# Minibinder mutations against a Tsukamurella helix-turn-helix protein

The target was a sigma factor-like helix-turn-helix DNA-binding protein from Tsukamurella.

Target sequence: MLCPDPSEPSHARAAVDRLPRELRTVLLLRIVAGLSVTRCAEVLRLTEEEVRWHQHRALDRLRANFSDR

Starting minibinder: MSRKEKEKKFEKAFKELFKEIEKKLKDPKDRETLKEMEDTFWFAFLYTGYDRVKGVEQFLSYAKKNNPKLYNLIKKEFDKLLKELQ

The two are predicted to dock like this:
């Protein structure tokens, strides 16, 4: 059962949920599901370069969201 | 030690470890790749709710598949650190 965590992990999950769907999907398939760049590109009907770029963008946006204030 | 203190100690140790690994890399392309791999590590760690086993396992699996050369160095250093943190 999925429950909101009242601590900082729930903040991180919210940041992932706020990603544009295209970036979020690439990130989850590549890192959580462990698909290769090639397989991810096939599933999403993207080029491998687009998959790598989406992954880079997704991680970059998450790092900015987790940067300390 | 509280849960938050353990997480902070773990985070600090791995942040320092990635800096030490970077010092061992002379090729700028490898250093750039390492930066993106570190971002991947933090995502995996945070996404699993700071689960040391699952987060590290997901990251190492990713690293092995995507950059076997850097993975060998990363795995070696990760194993040393994880043994110290037990």
């Amino acid at each position: 059962m999925l429950c909101p965590d009242p601590s900082e992990p729930s903040h991180a999950r919210a940041a992932v949920d706020r990603l544009p769907r295209e970036l979020r999907t690439v990130l989850l398939l590549r890192i959580v599901a462990g698909l290769s760049v090639t397989r991810c590109a096939e599933v999403l009907r993207l080029t491998e370069e687009e998959v790598r770029w989406h992954q880079h963008r997704a991680l970059d946006r998450l790092r900015a969201n987790f940067s300390d204030r | 030690m509280s849960r938050k203190e353990k997480e902070k100690k773990f985070e600090k140790a791995f942040k320092e470890l990635f800096k030490e690994i970077e010092k061992k890399l002379k090729d700028p392309k490898d250093r750039e790749t390492l930066k993106e791999m570190e971002d991947t590590f933090w995502f995996a760690f945070l996404y699993t709710g700071y689960d040391r086993v699952k987060g590290v396992e997901q990251f190492l699996s990713y690293a092995k598949k995507n950059n076997p050369k850097l993975y060998n160095l990363i795995k070696k250093e990760f194993d040393k650190l994880l043994k110290e943190l037990q």

All structures and binding changes described here are computational predictions, not experimental observations.

## Helix 2 and the target's hydrophobic patch

Candidate 1 put Glu36Ala/Phe43Leu into the starting binder, the initial incumbent, and was predicted to impair binding severely. Binder Glu36 had only grazed target His56 and Leu59, whereas Phe43 had nestled against target Val16, Leu27, Ile31, Val32 and Leu62. No reliable complex emerged. Leucine may have underfilled this hydrophobic patch, though neither mutation was isolated.

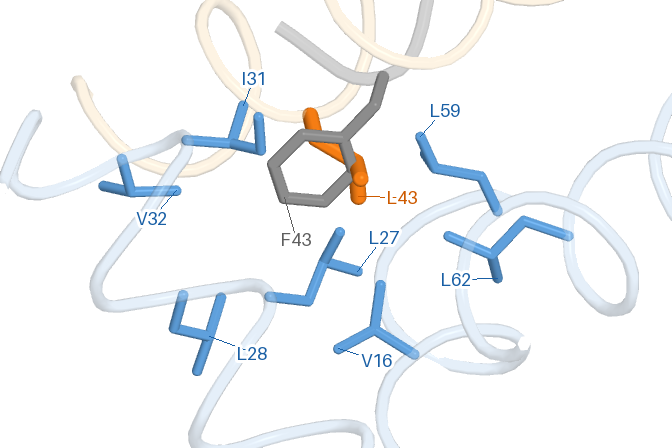
Phe43Leu by target Val16, Leu27, Ile31 and Leu62, with the old side chain gray, the new one orange and target residues blue. Here and below, any dashes link polar atoms that lie close in one sampled model; the description keeps to bonds found in a majority of the models.

For candidate 2, Asp39Glu/Ala44Gln/Tyr50Trp, the predicted effect was strongly negative. Binder Asp39 had formed a salt bridge with target Arg63 and rested on Leu59, binder Tyr50 had touched target Pro9, and binder Ala44 had lacked a steady partner. Every replacement added bulk, but the model could not place the binder confidently enough to reveal a cause.

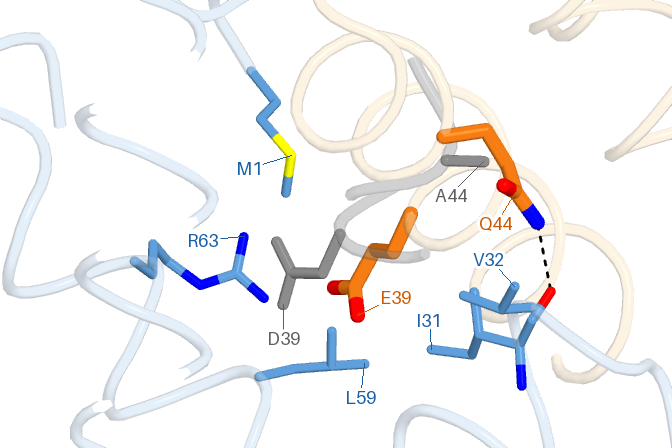
Asp39Glu and Ala44Gln with target Ile31, Val32, Leu59 and Arg63.

Candidate 3, Tyr47Phe/Asn66Ala, was predicted to be highly deleterious. Binder Tyr47 had lain against target Leu28 and Val32, and Asn66 on binder helix 3 had hydrogen-bonded to target Arg30. Alanine's side chain cannot make that bond, a possible explanation, although the ring also lost its hydroxyl and the docking became uncertain.

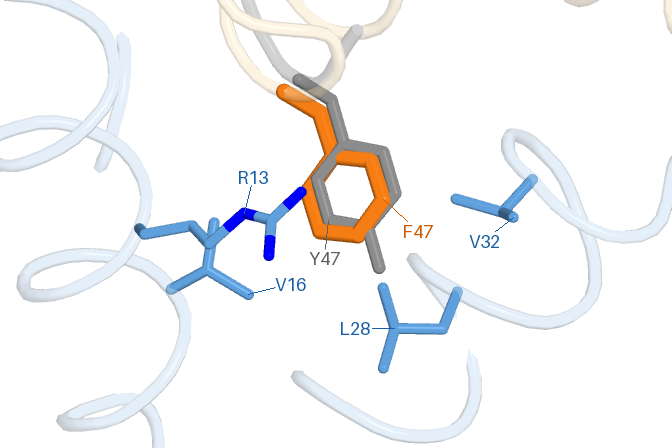
Tyr47Phe near target Arg13, Val16, Leu28 and Val32.

Glu36His/Thr40Met/Phe43Met, candidate 4, was predicted to impair binding greatly and gave no dependable pose. Binder Thr40 had sat against target Ile31, beside the Phe43 ring. Flexible methionines may have fitted this surface less well, but the histidine's share was unknown.

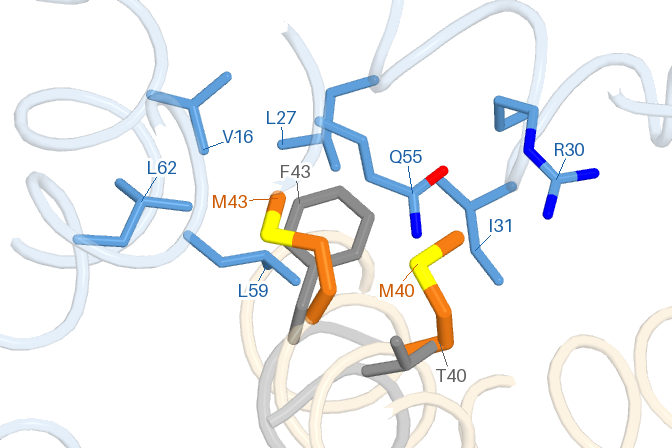
Phe43Met and Thr40Met by target Val16, Leu27, Ile31 and Leu59.

## Beside target Arg63 and Arg30

The predicted effect of candidate 5, Asp39Tyr/Asn66Asp, was negative. Binder Tyr39 leaned on target Arg63 but gave up the salt bridge and the Leu59 contact. Binder Asp66 formed salt bridges with target Arg30 and Arg52, and binder Tyr62 gained packing against target Arg30. These gains apparently failed to offset the losses.

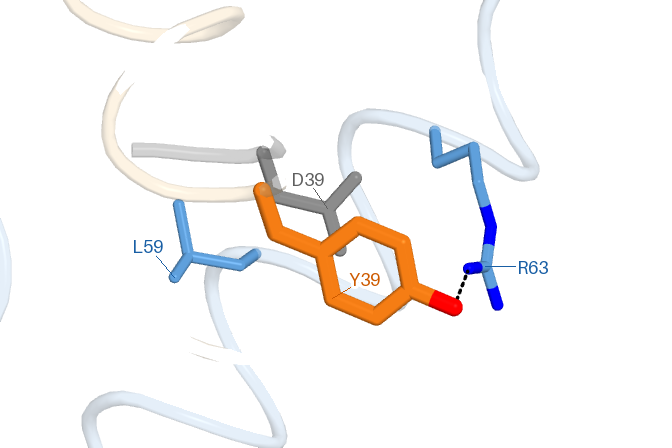
Asp39Tyr beside target Leu59 and Arg63.

Candidate 6 carried Asp39Tyr alone and was predicted to be deleterious. Its placement was unreliable. In this background, a small acid seemed to suit the positive charge of target Arg63 better than a large, neutral ring.

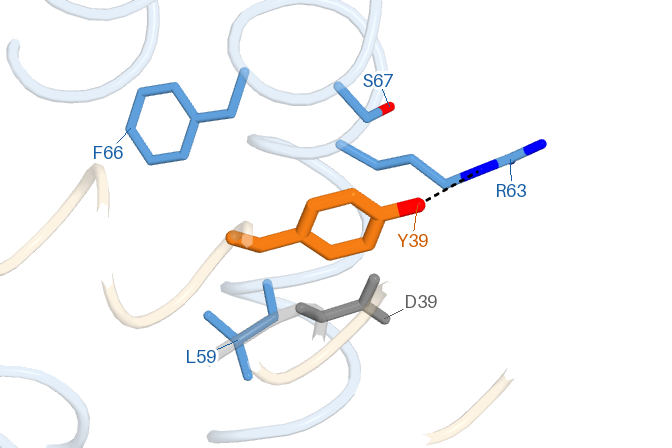
Asp39Tyr with target Leu59, Arg63, Phe66 and Ser67.

## Around target Ile31 and Val32

Phe43Tyr, candidate 7, had a large negative predicted effect. Adding a single hydroxyl left the binder without a credible pose. The target's aliphatic side chains around this ring offered no hydrogen-bonding partner, so burying a polar group there was probably costly.

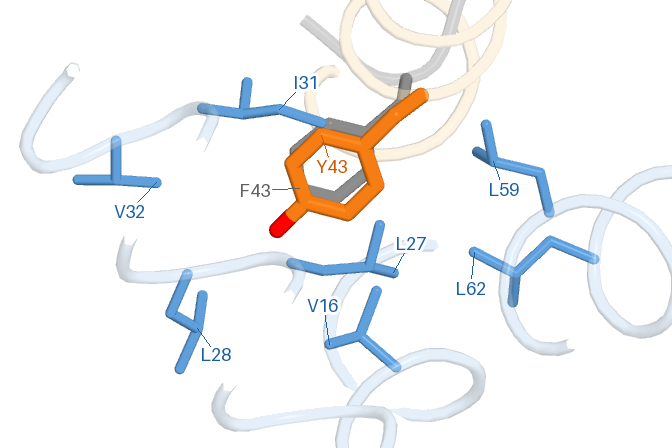
Phe43Tyr among target Val16, Leu27, Ile31, Val32 and Leu62.

Candidate 8, Lys4Arg/Thr40Trp, was predicted to impair binding. Lys4 on binder helix 1 had merely brushed target Ser7, while binder Thr40 had packed against target Ile31. Tryptophan may have crowded that spot, but the unresolved docking and accompanying arginine left this uncertain.

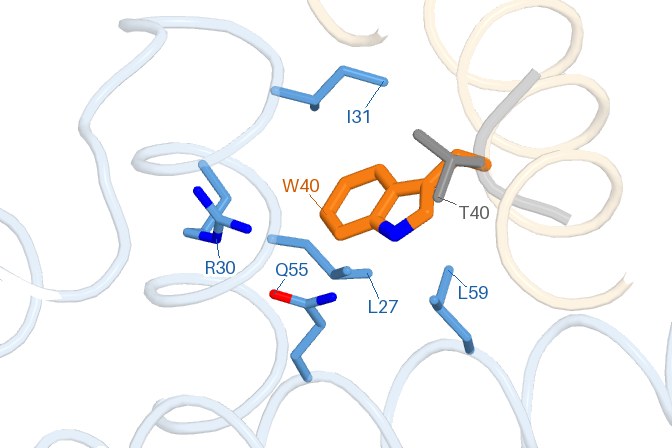
Thr40Trp near target Arg30, Ile31, Gln55 and Leu59.

With Ala44Glu/Tyr47Leu, candidate 9, the predicted effect was sharply negative. The mutations removed the binder ring covering target Leu28 and Val32 and added a charge nearby, at a position with no lasting contact. Either could have disturbed the hydrophobic interface, and no trustworthy complex was available to distinguish them.

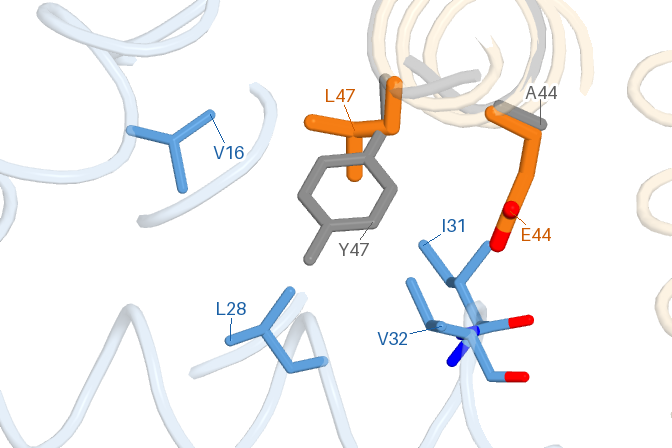
Tyr47Leu and Ala44Glu, laid onto the earlier design's pose, by target Leu28, Ile31 and Val32.

Candidate 10, Glu36Leu/Lys65Arg, was predicted to be deleterious. Binder Glu36 had been marginal to the interface, and Lys65 had hydrogen-bonded to the backbone of target Gly34. Arginine can donate such a bond too, so the old contacts did not explain the result, and the new ones were undetermined.

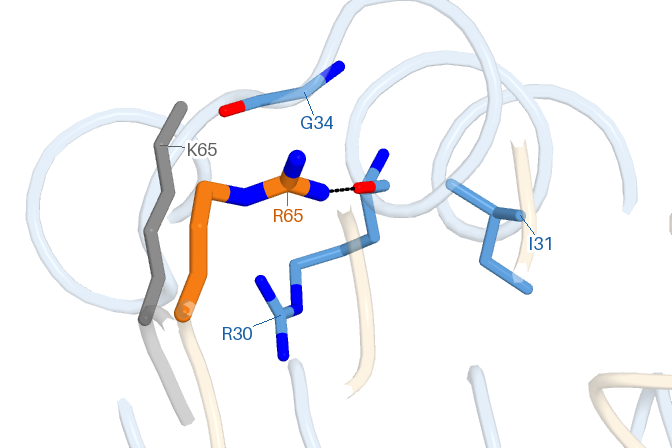
Lys65Arg near target Arg30, Ile31 and Gly34.

Phe43Tyr/Tyr47Ile, candidate 11, was predicted to impair binding heavily. Both binder rings facing target Val32 were altered, and no convincing pose resulted. Since Phe43Tyr alone had caused a large predicted loss, this said little about isoleucine at binder position 47.

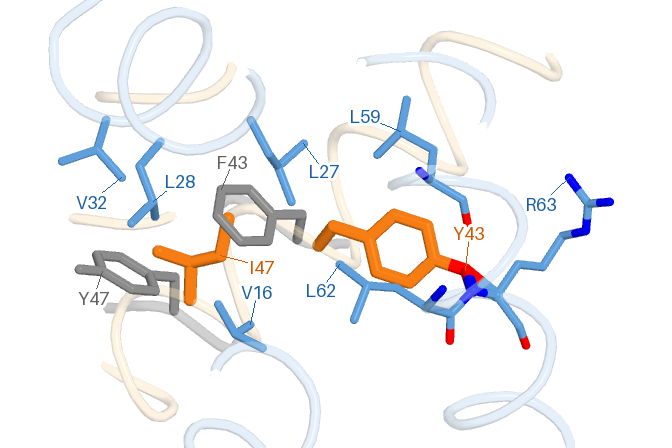
Phe43Tyr and Tyr47Ile with target Val16, Leu27, Leu28 and Val32.

## The loop after helix 2 and the target's Phe66 side

Candidate 12, Tyr50Asp, was predicted to be highly beneficial and became the incumbent. Tyrosine in this binder loop had packed against target Pro9, whereas aspartate had no persistent partner. Elsewhere, binder Phe43 gained target Phe66 and binder Tyr47 gained target Val16, although binder Lys35 approached the like-charged target Arg63. Removing the ring may have let helix 2 seat better, but the aspartate's own contacts did not explain the gain.

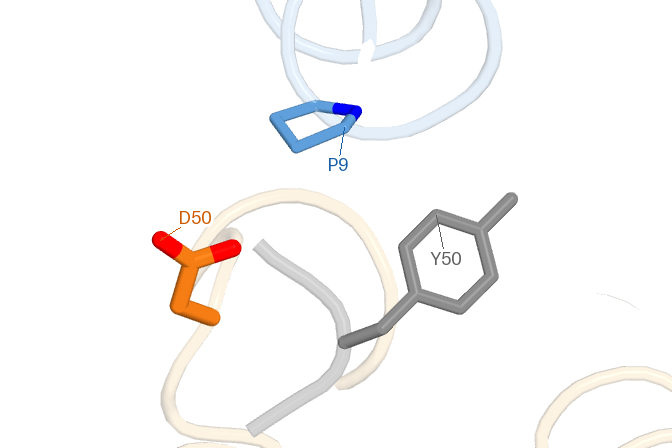
Tyr50Asp near target Pro9, with the old binder laid onto the new pose.

Candidate 13 added Lys4Leu/Glu7Gln/Trp42Glu to this incumbent, with a strongly negative predicted effect. Binder positions 4 and 7 made no stable target contact before or after. Binder Trp42 had packed against target Phe66 and Arg69; glutamate still touched Phe66 and formed a salt bridge with Arg69, while binder Phe43 picked up target Leu62. The charge pair may have been poor compensation for the broad indole ring, though the helix 1 mutations could also have mattered.

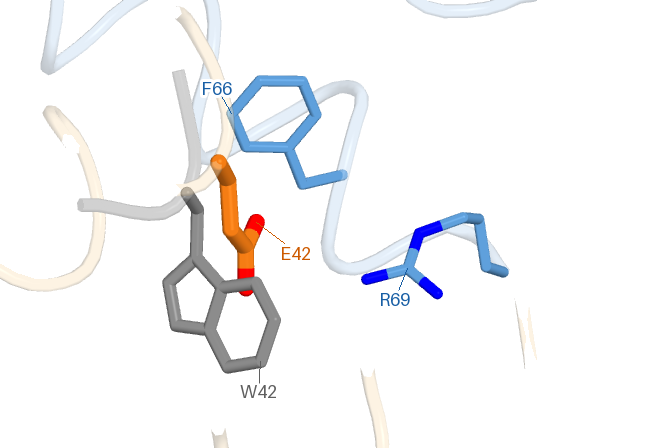
Trp42Glu beside target Phe66 and Arg69.

Arg3Asn/Phe43Val/Lys65Phe, candidate 14, was predicted to be severely deleterious. Binder Arg3 had lacked a steady contact and Lys65 had only skimmed target Gly34, but binder Phe43 had spanned target Val16, Leu27, Ile31, Val32 and Phe66. The pose became unreliable, plausibly because valine could not cover that patch, though it was not tested alone.

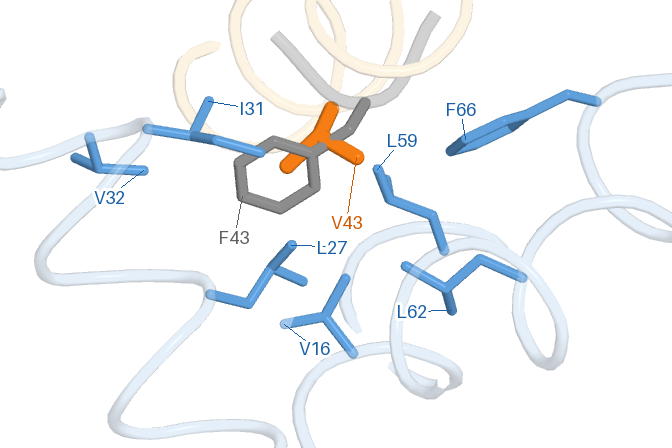
Phe43Val among target Val16, Leu27, Ile31, Val32 and Phe66.

## The rim of the hydrophobic patch

Candidate 15, Thr40Val/Gln58Ile, was predicted to improve binding and took over as incumbent. Binder Val40 kept threonine's contact with target Ile31, with a methyl replacing the hydroxyl. On binder helix 3, Ile58 packed against target Ile31 and Val32, which glutamine had scarcely reached. Binder Lys35 also no longer sat close to target Arg63. Matching nonpolar surfaces probably helped, but the credit belonged to the pair.

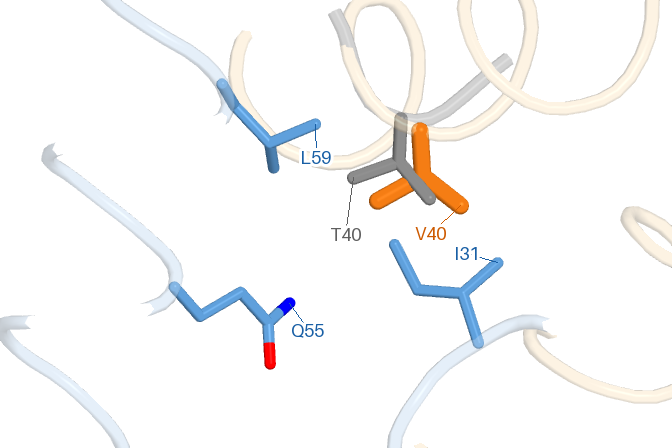
Thr40Val by target Ile31, Gln55 and Leu59.

Glu11Asp, candidate 16, was predicted to be neutral and was not retained. The shorter acid on binder helix 1 preserved the salt bridge to target Arg69 but stopped packing against it. Other changes appeared to balance out: binder Leu46 traded target Arg69 for Ala12, binder Tyr47 lost target Val16, and binder Asp39 and Phe43 gained target Phe66 and Leu62, respectively.

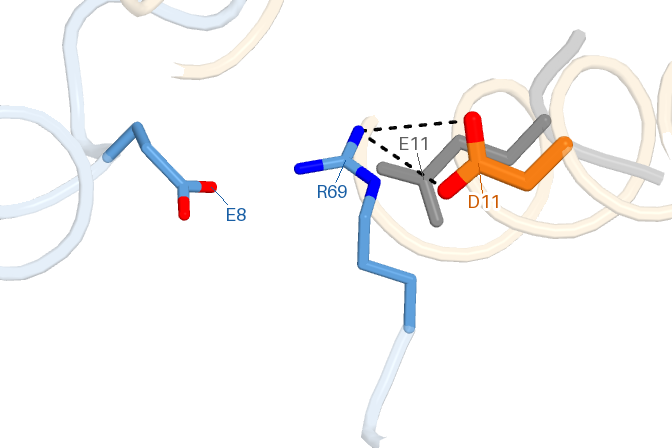
Glu11Asp near target Glu8 and Arg69.

## Facing target Ala12 and Arg63

For candidate 17, Phe45Ile/Leu46Gly/Tyr47Ile, the predicted effect was positive, making it the incumbent. The binder shifted on the target. Its Ile45 met target Ala12, where phenylalanine had had no regular partner. Binder Gly46 surrendered leucine's packing on target Phe66 and Arg69 and only grazed Ala12, Arg13 and Val16. Binder Ile47 kept target Leu28 but lost Val16, Val32 and Arg13, including a backbone hydrogen bond to that arginine.

Meanwhile, binder Lys4 gained a hydrogen bond to the backbone of target Glu8, binder Asp39 and Val40 gained packing on target Arg63 and Leu59, respectively, and binder Phe43 left target Val32. Smaller side chains may have allowed a better overall fit, although no single mutation could be credited.

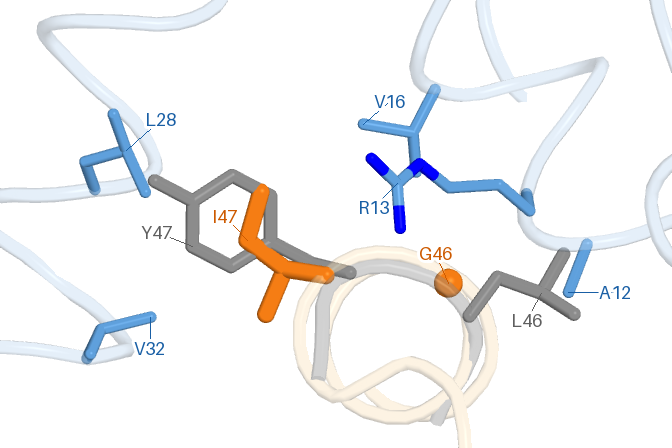
Tyr47Ile and Leu46Gly by target Ala12, Arg13, Val16 and Leu28, with the old binder laid onto the new pose.

Candidate 18, Glu7Lys/Asp39Tyr, was predicted to be neutral, so the incumbent stayed. Binder Tyr39 exchanged the salt bridge to target Arg63 and the Leu59 contact for packing across Leu62, Arg63 and Phe66, while binder Glu36 picked up target Leu59. Binder Lys7 pressed against target Ser10, which glutamate had hardly touched, and took over Lys4's hydrogen bond to target Glu8. Wider packing may have offset the lost charge pair in this pose.

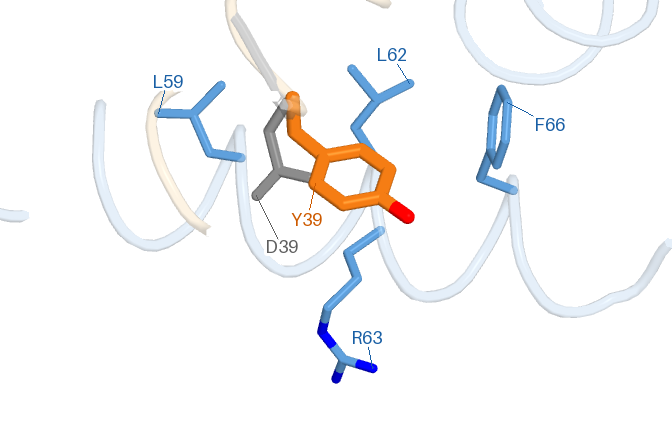
Asp39Tyr against target Leu59, Leu62, Arg63 and Phe66.

Lys4Arg/Asp39Glu, candidate 19, was predicted to impair binding markedly and was discarded. Binder Arg4 lost the hydrogen bond to the backbone of target Glu8. Binder Glu39 kept the packing and the salt bridge to target Arg63, but its longer side chain approached the negatively charged target Asp60. Binder Lys35 also returned close to target Arg63. Repulsion and the lost bond may both have contributed.

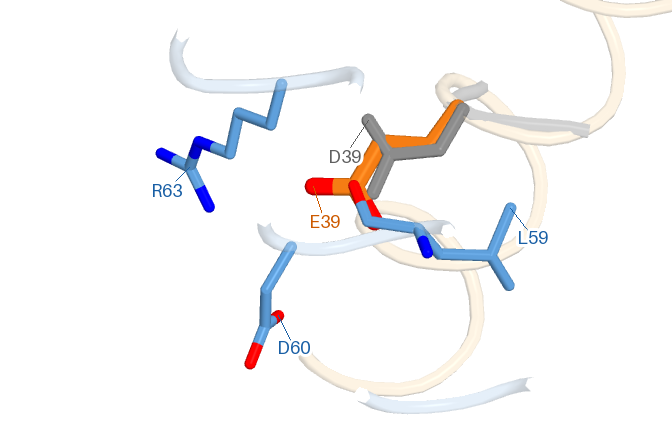
Asp39Glu beside target Leu59, Asp60 and Arg63.

## What this target wants from a binder

The best design was candidate 17, carrying Thr40Val/Phe45Ile/Leu46Gly/Tyr47Ile/Tyr50Asp/Gln58Ile. It had a confidently modelled interface and a large predicted improvement over the start.

Final sequence: MSRKEKEKKFEKAFKELFKEIEKKLKDPKDRETLKEMEDVFWFAIGITGDDRVKGVEIFLSYAKKNNPKLYNLIKKEFDKLLKELQ

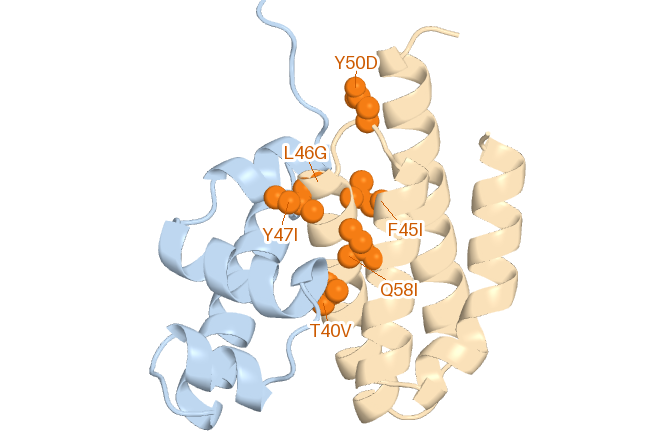
The whole final complex, with the target pale blue, the binder pale orange and side chains that differ from the start as orange spheres.

The predictions favored a hydrophobic core built on binder Phe43, which finally lay against target Val16, Leu19, Arg24, Leu27, Leu28 and Ile31. Around it they favored branched nonpolar side chains, introduced in groups: binder Val40 on target Ile31 and Leu59, Ile58 on target Ile31 and Val32, Ile47 on target Leu28, and Ile45 on target Ala12, next to a compact Gly46. Binder Trp42 covered target Phe66, and aspartate clearly outperformed tyrosine at binder loop position 50.

At the edges, binder Asp39 paired with target Arg63, although tyrosine was tolerated alongside Lys7 in the shifted pose. Binder Tyr62 and Asn66 hydrogen-bonded to target Gln55 and Arg30, respectively, while binder Lys4 and Glu11 bonded to the target backbone at Glu8 and Ala12.

The predictions argued most clearly against replacing binder Phe43, even with tyrosine. More tentatively, because these changes came in combinations, they disfavored bulk at binder position 40, loss of the ring at 42, and a longer acid at 39 that reached toward target Asp60.